The target is a DUF304 domain-containing protein from Alphaproteobacteria.

Target sequence: MSEYALTPETSLETGETVSESFHPDRQTYYRDHAWIAALAMAGGMAILWLMGSPFVWTGAVGGLAAIAVRAFYLASDELAVRWDLTDRRLLGPGPRQVRLERIDKLRTIASAVQIVTIGGEKHLMRYQADPAATRRRIEAQRGAQRQTGDASR

Starting binder, a 71-residue minibinder and the first baseline: GKLLLIFAVIHGHIMLAIGRKLYEEFKEEVEKVPDGEEGEKLKELVEEIKDLLNMIEEDNIKFAKKVAAAL

Computed backbone of the complex, before any changes:
Amino acid sequence: MSEYALTPETSLETGETVSESFHPDRQTYYRDHAWIAALAMAGGMAILWLMGSPFVWTGAVGGLAAIAVRAFYLASDELAVRWDLTDRRLLGPGPRQVRLERIDKLRTIASAVQIVTIGGEKHLMRYQADPAATRRRIEAQRGAQRQTGDASR
Amino acid sequence: GKLLLIFAVIHGHIMLAIGRKLYEEFKEEVEKVPDGEEGEKLKELVEEIKDLLNMIEEDNIKFAKKVAAAL
Repeated sequence: MSEYALTPETSLETGETVSESFHPDRQTYYRDHAWIAALAMAGGMAILWLMGSPFVWTGAVGGLAAIAVRAFYLASDELAVRWDLTDRRLLGPGPRQVRLERIDKLRTIASAVQIVTIGGEKHLMRYQADPAATRRRIEAQRGAQRQTGDASR
Repeated sequence: GKLLLIFAVIHGHIMLAIGRKLYEEFKEEVEKVPDGEEGEKLKELVEEIKDLLNMIEEDNIKFAKKVAAAL
């Protein structure tokens, strides 16, 4: 039950250095929850409207309350997550690791960067302020690794 | 209190269940589209929505576990 690690626990290999660390962005976290709250409010009102309630607006209050409580309750955990980019791998919370050469593709899902491996594993780097910039930085490191590996002449 | 937290957990699971039902209906309609450029784009959209729903499910599980630990 010790899967609550928020930062990498994987040891660096000999000669391995961390090039950059990625953290969730606080403003992005709350912005995303504001959108989810709006959807929850609309959903709550729609449900009460279909049930014939004369108090449809209370569905908006319920939806907002559910999301607000969730956002504040989880904030300390979600915002403390860290991913480290090294010259060889991405190191995620706990035991998570992805070698740069095994990355199949990087995708953006909302504010998250999804790492898809050749083996089909999927990992998420949540609440990035600029997901495209995060993807570009990881791709740049992959390119640098390939150049180092190819420079054996 | 604790009742509001339990409500928020239940609310999240209900929303996920609705989302997955709509996803399955959309996926079935996309499977009827003939192979081609349009069909390929729609299949990519299906995969993206699936990954979004999986992300929501992971969030719901994290929240439920944290709430359960507080009980």

Everything said here about structure and binding comes from computation, not from laboratory measurement.

What happens when A70, near the end of the binder's helix 2, becomes leucine, A70L? The complex is predicted to be about as stable as before, so the baseline stays as it is. A70 makes only marginal contact with the target's Y73, while L70 packs against that ring. In exchange, the binder's V67 loses its own packing on Y73. One greasy contact replaces another on the same target residue, which may be why the replacement is neutral.

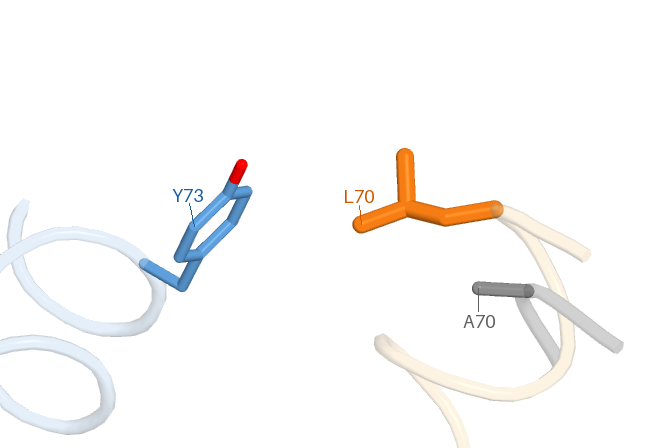
Close-up of A70L with target residue Y73; the old side chain is gray, the new one orange and the target's residue blue. In every panel, a dashed line is a polar contact in that particular model; only those that persist from model to model count as bonds in the text.

Does the binder's helix 1 have room for a larger side chain at position 8, as in A8L? This replacement is predicted to destabilize the complex, and the baseline is kept. A8 is a small residue resting against the target's A66, another small residue. The model cannot place L8 with confidence, so its new contacts are unknown. Leucine is much bulkier than alanine, and crowding at this close contact is a plausible reason for the loss.

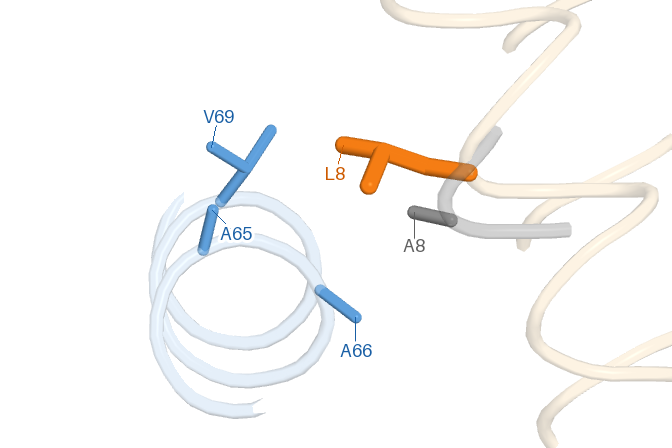
Close-up of A8L with target residues A65, A66 and V69.

Helix 2 of the binder carries D59 and N60 side by side. How does the complex respond to D59W and N60K together? Predicted affinity decreases by a large margin, and the baseline does not change. D59 forms a salt bridge with the target's R126 and a backbone hydrogen bond to R70, although it also sits near the like-charged E78. N60 hydrogen-bonds to R70. Neither W59 nor K60 is placed reliably. Tryptophan has no charge to offer R126, and lysine brings a positive charge to a spot beside the positive R70, so a poorer charge match is a reasonable inference. The pair leaves open which replacement does more harm.

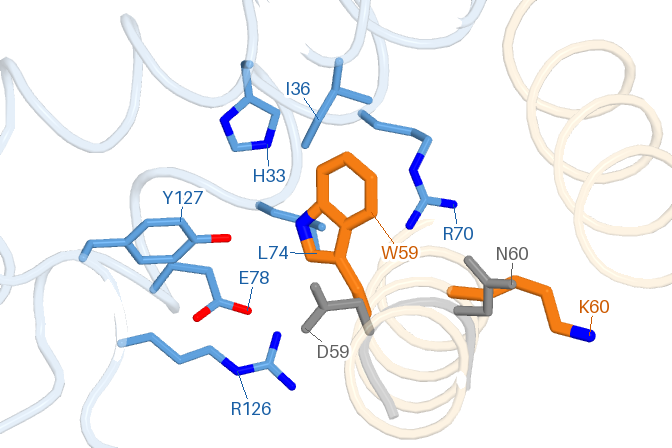
Close-up of D59W and N60K with target residues H33, I36, R70, L74, E78, R126 and Y127.

Further along helix 2, what do F63Y and K66D do as a pair? They are expected to hurt badly, and the baseline stands. F63 packs on the target's R70, Y73 and L74. K66 packs on Y73, hydrogen-bonds to that residue's backbone and forms a salt bridge with D77. The new side chains have no dependable position in the model. K66D puts a negative charge where a positive one had faced D77, so repulsion may contribute. The share due to F63Y cannot be separated.

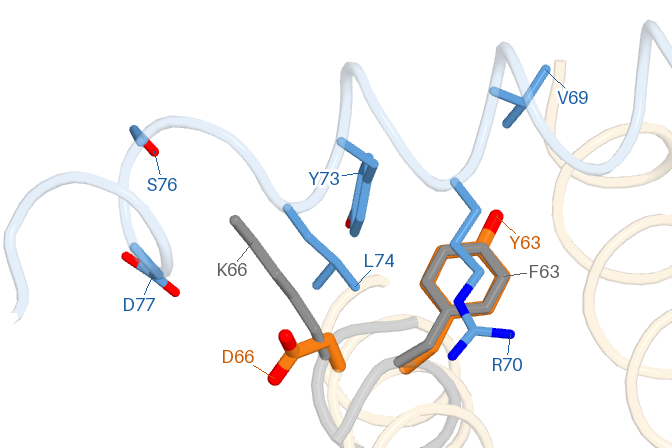
Close-up of F63Y and K66D with target residues V69, R70, Y73, L74, S76 and D77.

Now consider E47D with M55Q, two replacements in the half of helix 2 that faces the target's strands. What do they change? The new design ranks far higher and becomes the baseline. E47 has a salt bridge with the target's K122; D47 keeps it and adds one with R107. Position 55 packs on L124 and R126 both before and after. Nearby, the binder's E48 gains packing on R107 and I109, while K66 trades its hydrogen bond to the backbone of Y73 for packing on L74, and V67 loses its contact with Y73. The extra salt bridge may help, but two replacements arrive together, so neither can claim the gain yet.

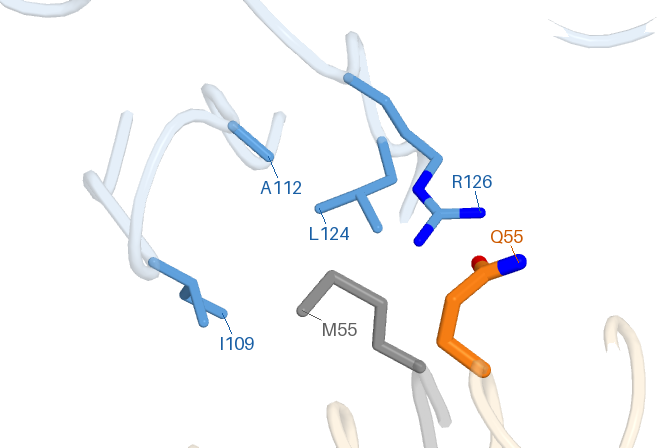
Close-up of M55Q with target residues I109, A112, L124 and R126.

From this baseline, what follows from L5M in helix 1 and K66N in helix 2? Predicted affinity falls sharply, and the baseline is retained. L5 packs on the target's Y73. K66 packs on Y73, L74 and D77 and holds a salt bridge with D77. Neither replacement settles into a trustworthy position. Asparagine is uncharged and shorter than lysine, so losing the charge pairing with D77 is a likely part of the problem, though L5M could also contribute.

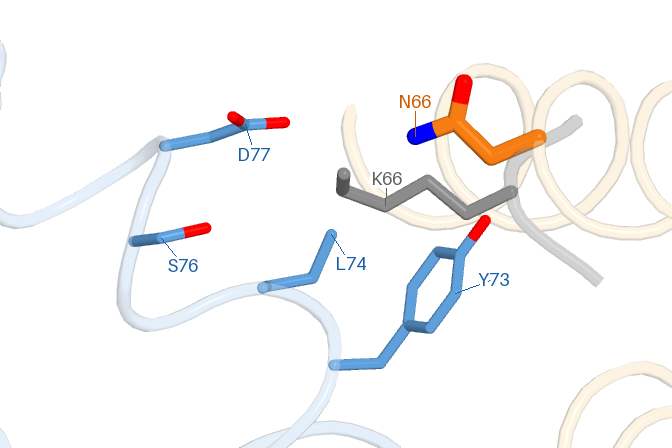
Close-up of K66N with target residues Y73, L74, S76 and D77.

What if position 55 alone goes back to methionine, Q55M, with D47 left in place? The design ranks lower, and the baseline keeps Q55. This isolates one half of the earlier pair: in this setting, glutamine is predicted to be the better residue. The direct contacts hardly explain it, because M55 still packs on the target's L124 and R126. Around it, E48 loses its packing on I109, and K66 gives up L74 while regaining a hydrogen bond to the backbone of Y73. Glutamine's polarity may suit the neighborhood of the charged R126 better.

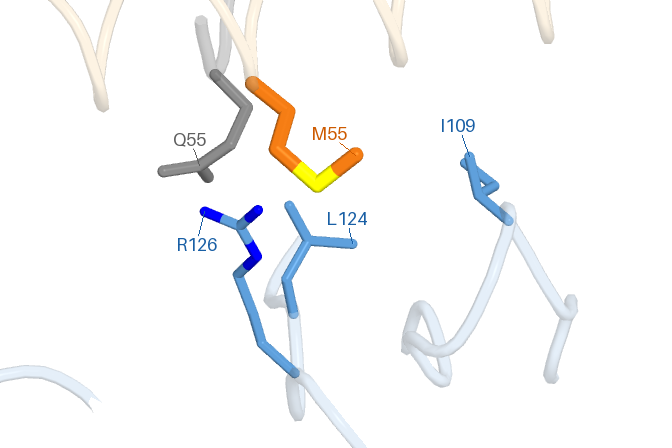
Close-up of Q55M with target residues I109, L124 and R126.

How much depends on the residues facing the target's R70? The next step makes I56L and N60V together in helix 2. The prediction is essentially level with the baseline, which remains in force. I56 only grazes R70, and so does L56. N60 hydrogen-bonds to R70, whereas V60 merely brushes it. Elsewhere, the binder's A8 gains packing on V69 and M15 on I67, while E48 loses R107. Those small gains may offset the missing hydrogen bond, but the pairing prevents a firm reading.

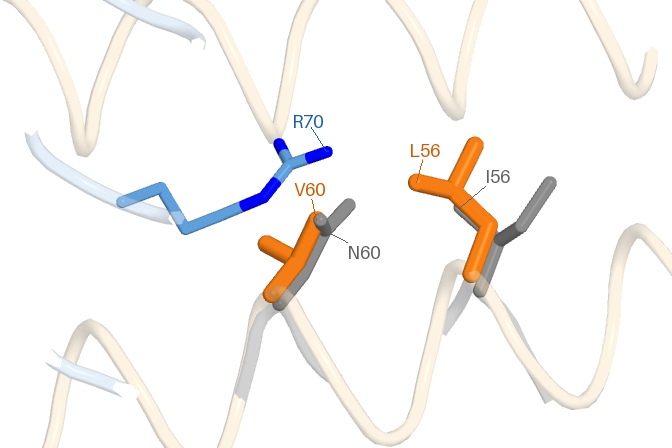
Close-up of N60V and I56L with target residue R70.

Can position 59 do without its charge? Here D59V is combined with Q55M. The complex is predicted to be strongly destabilized, and the baseline is unchanged. M55 packs on the target's L124 and R126, just as Q55 does. D59, however, has a salt bridge with R126, and V59 has only faint contact with R70, L74 and R126. The change also removes a negative charge from beside E78, yet that relief does not rescue the design. Q55M alone costs less from this same baseline, so D59V probably adds harm of its own, consistent with the lost salt bridge.

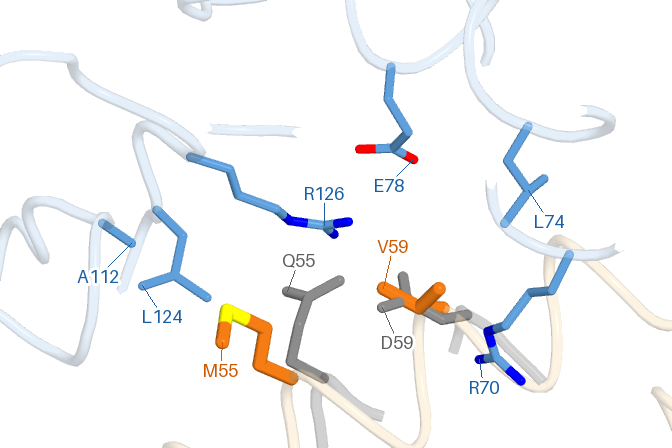
Close-up of D59V and Q55M with target residues R70, L74, E78, A112, L124 and R126.

What does N60G do by itself, with the side chain at position 60 removed? It is expected to hurt a great deal, and the baseline retains N60. The asparagine's hydrogen bond to the target's R70 goes, and G60 has no confidently modelled place. The hydrogen bond is unlikely to be the whole story, since V60 also lacks it and is tolerated alongside L56. Glycine has no side chain and tends to loosen a helix, which may matter more here.

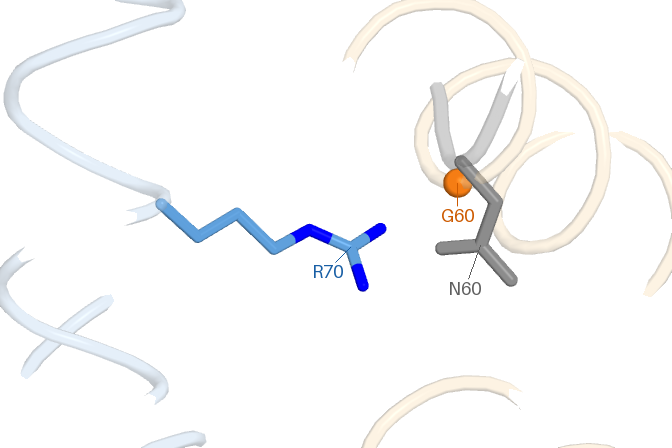
Close-up of N60G with target residue R70.

And what if I56, beside that same arginine, is replaced by an acid, I56E? The design ranks higher, and I56E joins the baseline. I56 barely reaches the target's R70; E56 forms a salt bridge with it. Other contacts shift too: H11 gains A40, M15 gains G43 and D59 gains L74, while F7 loses A66, E48 loses R107 and D51 loses its packing on K122. Opposite charges offer the simplest explanation, and as a single replacement, I56E can be credited with the gain.

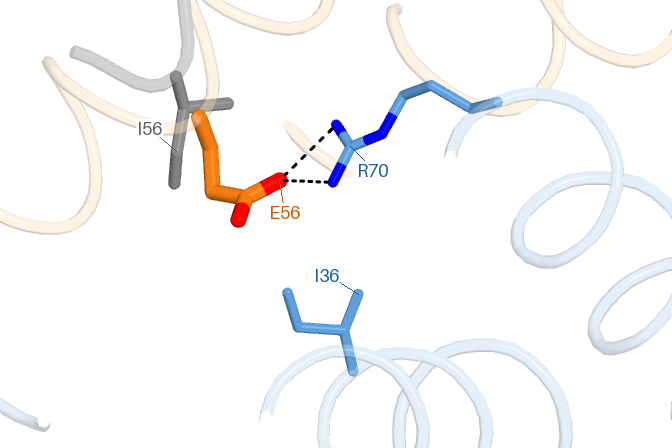
Close-up of I56E with target residues I36 and R70.

Could F7Y in helix 1 and D59E in helix 2 improve things further, each keeping much of the original character? The pair is predicted to destabilize the complex, so the baseline holds. On paper the direct contacts look richer. Y7 adds a hydrogen bond to the backbone of the target's G62 and packs on A66 as well as G62. E59 keeps the salt bridge with R126 and the uneasy closeness to E78, and gains a hydrogen bond to Y127 and packing on R70. Losses occur elsewhere, including D51's hydrogen bond to Q114. The contacts do not clearly explain the result.

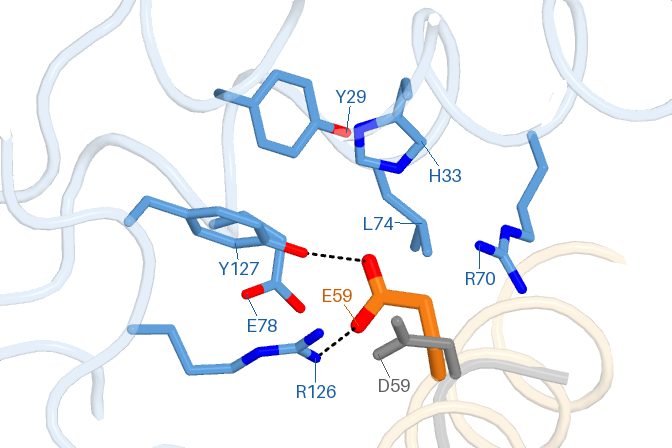
Close-up of D59E with target residues Y29, H33, R70, L74, E78, R126 and Y127.

What becomes of the complex when F7Y is paired with F63I instead? Predicted affinity decreases by a wide margin, and the baseline is kept. Y7 again hydrogen-bonds to the backbone of the target's G62 and packs on G62 and A66. F63 packs on V69, R70 and Y73; I63 packs on R70 and L74, losing the tyrosine. Isoleucine is smaller and not aromatic, so a weaker fit beside Y73 may be to blame, though the two replacements are not separated here.

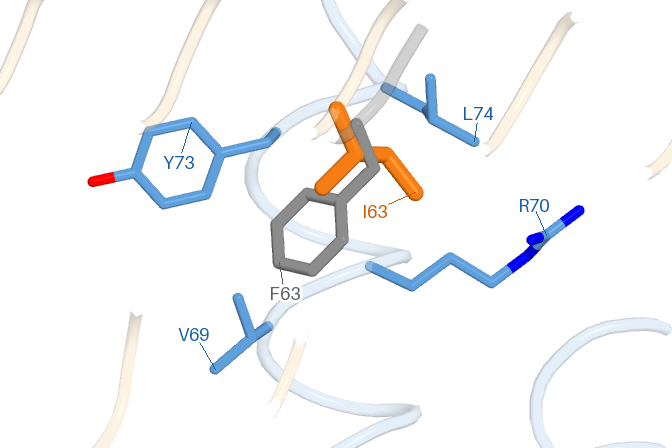
Close-up of F63I with target residues V69, R70, Y73 and L74.

How do F7L and D59W fare as a pair? They are expected to hurt severely, and the baseline does not move. F7 packs on the target's G62, while D59 packs on L74 and pairs with R126. The model gives no reliable position for L7 or W59. As in the earlier step with tryptophan at 59, the acid that pairs with R126 is gone, which probably matters. What F7L contributes remains unknown.

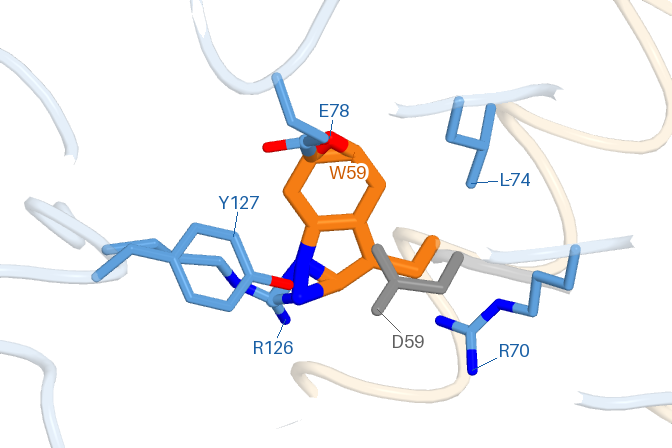
Close-up of D59W with target residues R70, L74, E78, R126 and Y127.

Does F7Y behave differently when its partner is Q55M? The design is predicted to be about level with the baseline, which is not replaced. Y7 packs on the target's G62 as F7 does and adds a hydrogen bond to that glycine's backbone. M55 packs on L124, just as Q55 does in this baseline. With so little changed at the interface, a neutral result is unsurprising. It also suggests that tyrosine at 7 is tolerable, and that methionine at 55 costs less now than it did before E56 was present.

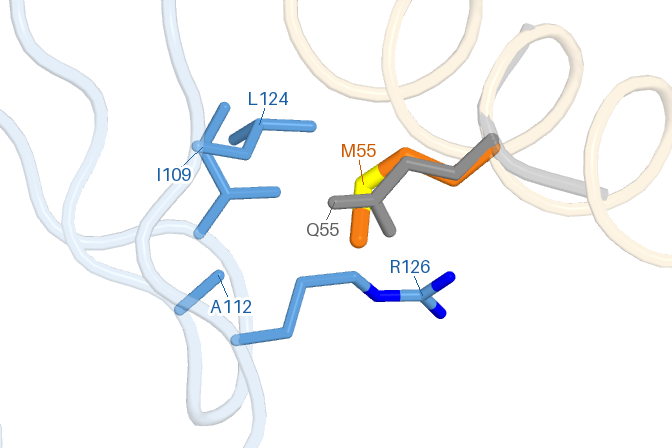
Close-up of Q55M with target residues I109, A112, L124 and R126.

Would a smaller, greasy residue serve at position 55, as in Q55V? The predicted stability is much the same, and the baseline keeps glutamine. Q55 packs on the target's L124, while V55 only skims L124 and R126. Valine's smaller size probably explains the thinner contact, but the prediction shows no clear penalty for it.

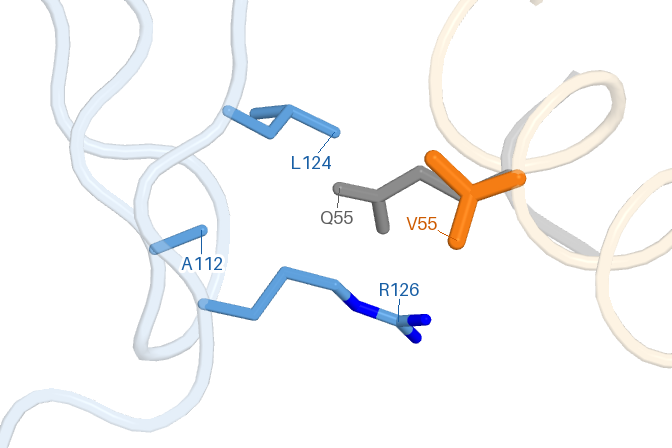
Close-up of Q55V with target residues A112, L124 and R126.

What if two acids that face the target's basic strand residues are both given up, through D47Y and D51N? The complex is predicted to be more stable, and this design becomes the baseline. D47 has a salt bridge with R107; Y47 instead packs on R107 and Q114 and hydrogen-bonds to Q114. D51 has salt bridges with R107 and K122 and a hydrogen bond to Q114; N51 packs on I109. In addition, Q55 gains a hydrogen bond to R126, and E56 packs on I36. Tyrosine's large, aromatic side chain may make up for the lost charge pairs, but the two replacements cannot be credited separately.

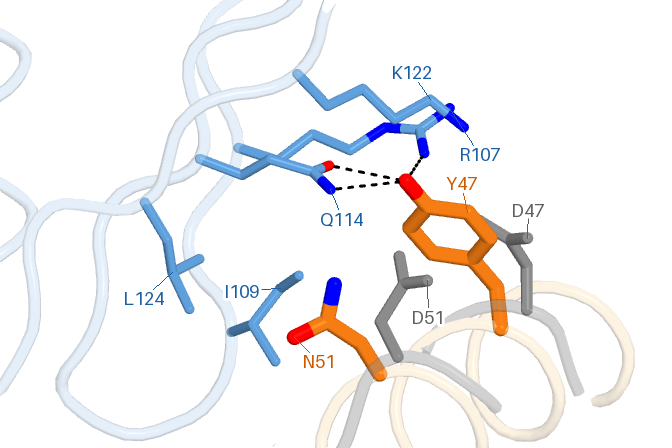
Close-up of D51N and D47Y with target residues R107, I109, Q114, K122 and L124.

Finally, what do L5I and Y47G do when made together? Predicted affinity decreases, and the baseline stands. I5 packs on the target's Y73 as L5 does. Y47 packs on R107 and Q114 and hydrogen-bonds to Q114, but G47 has no lasting contact with the target. Q55 also loses its packing on R126, and K66 loses L74. The missing bulk at 47 is the likelier cause, although L5I is not tested alone.

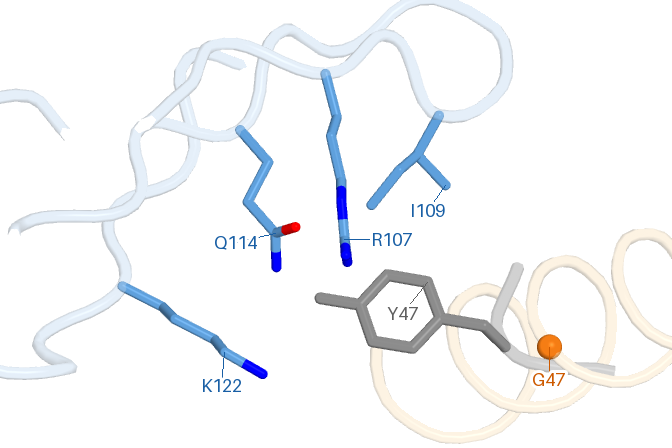
Close-up of Y47G with target residues R107, I109, Q114 and K122.

The best design overall is therefore the one carrying Y47, N51, Q55 and E56, and it is predicted to bind far better than the starting design: GKLLLIFAVIHGHIMLAIGRKLYEEFKEEVEKVPDGEEGEKLKELVYEIKNLLNQEEEDNIKFAKKVAAAL

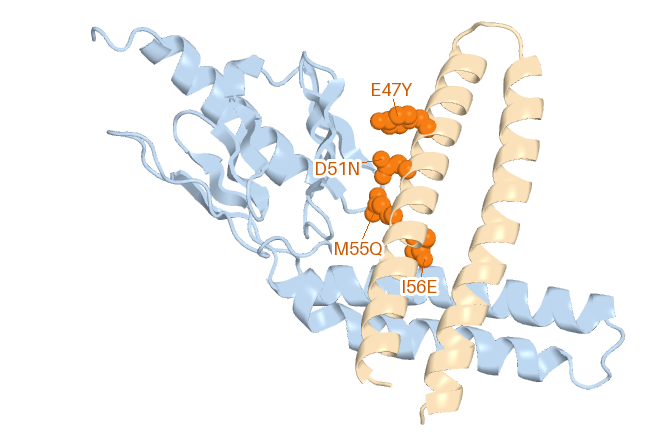
The whole final complex, with the target pale blue, the binder pale orange and the side chains that differ from the start shown as orange spheres.

So what does this target want from a binder? The predictions favor two helices with different jobs. Helix 1 supplies mostly greasy contacts: L5 against Y73, F7 against G62 and a small A8 against A66. Leucine at 8 is disfavored, whereas tyrosine at 7 appears tolerable.

Helix 2 needs charges matched to the target's. An acid at 56 suits R70, the clearest single lesson here. D59 pairs with R126, and K66 pairs with D77; every replacement tried at either position lowers the ranking, though always in company with another. F63 is best left as phenylalanine beside Y73 and L74, with the same caution. At 60, asparagine is a sound choice and glycine one to avoid, while valine passes in a neutral pair.

Toward the strands, a large aromatic residue at 47 is favored over glycine, and N51 accompanies it in the best design, its own effect unresolved. Glutamine at 55 helps early on, but once E56 is present, valine matches it, and so does methionine alongside Y7. Position 70 seems to matter little. H11, M15, I18, L52 and K62 also touch the target, but none is ever replaced, so their importance remains untested.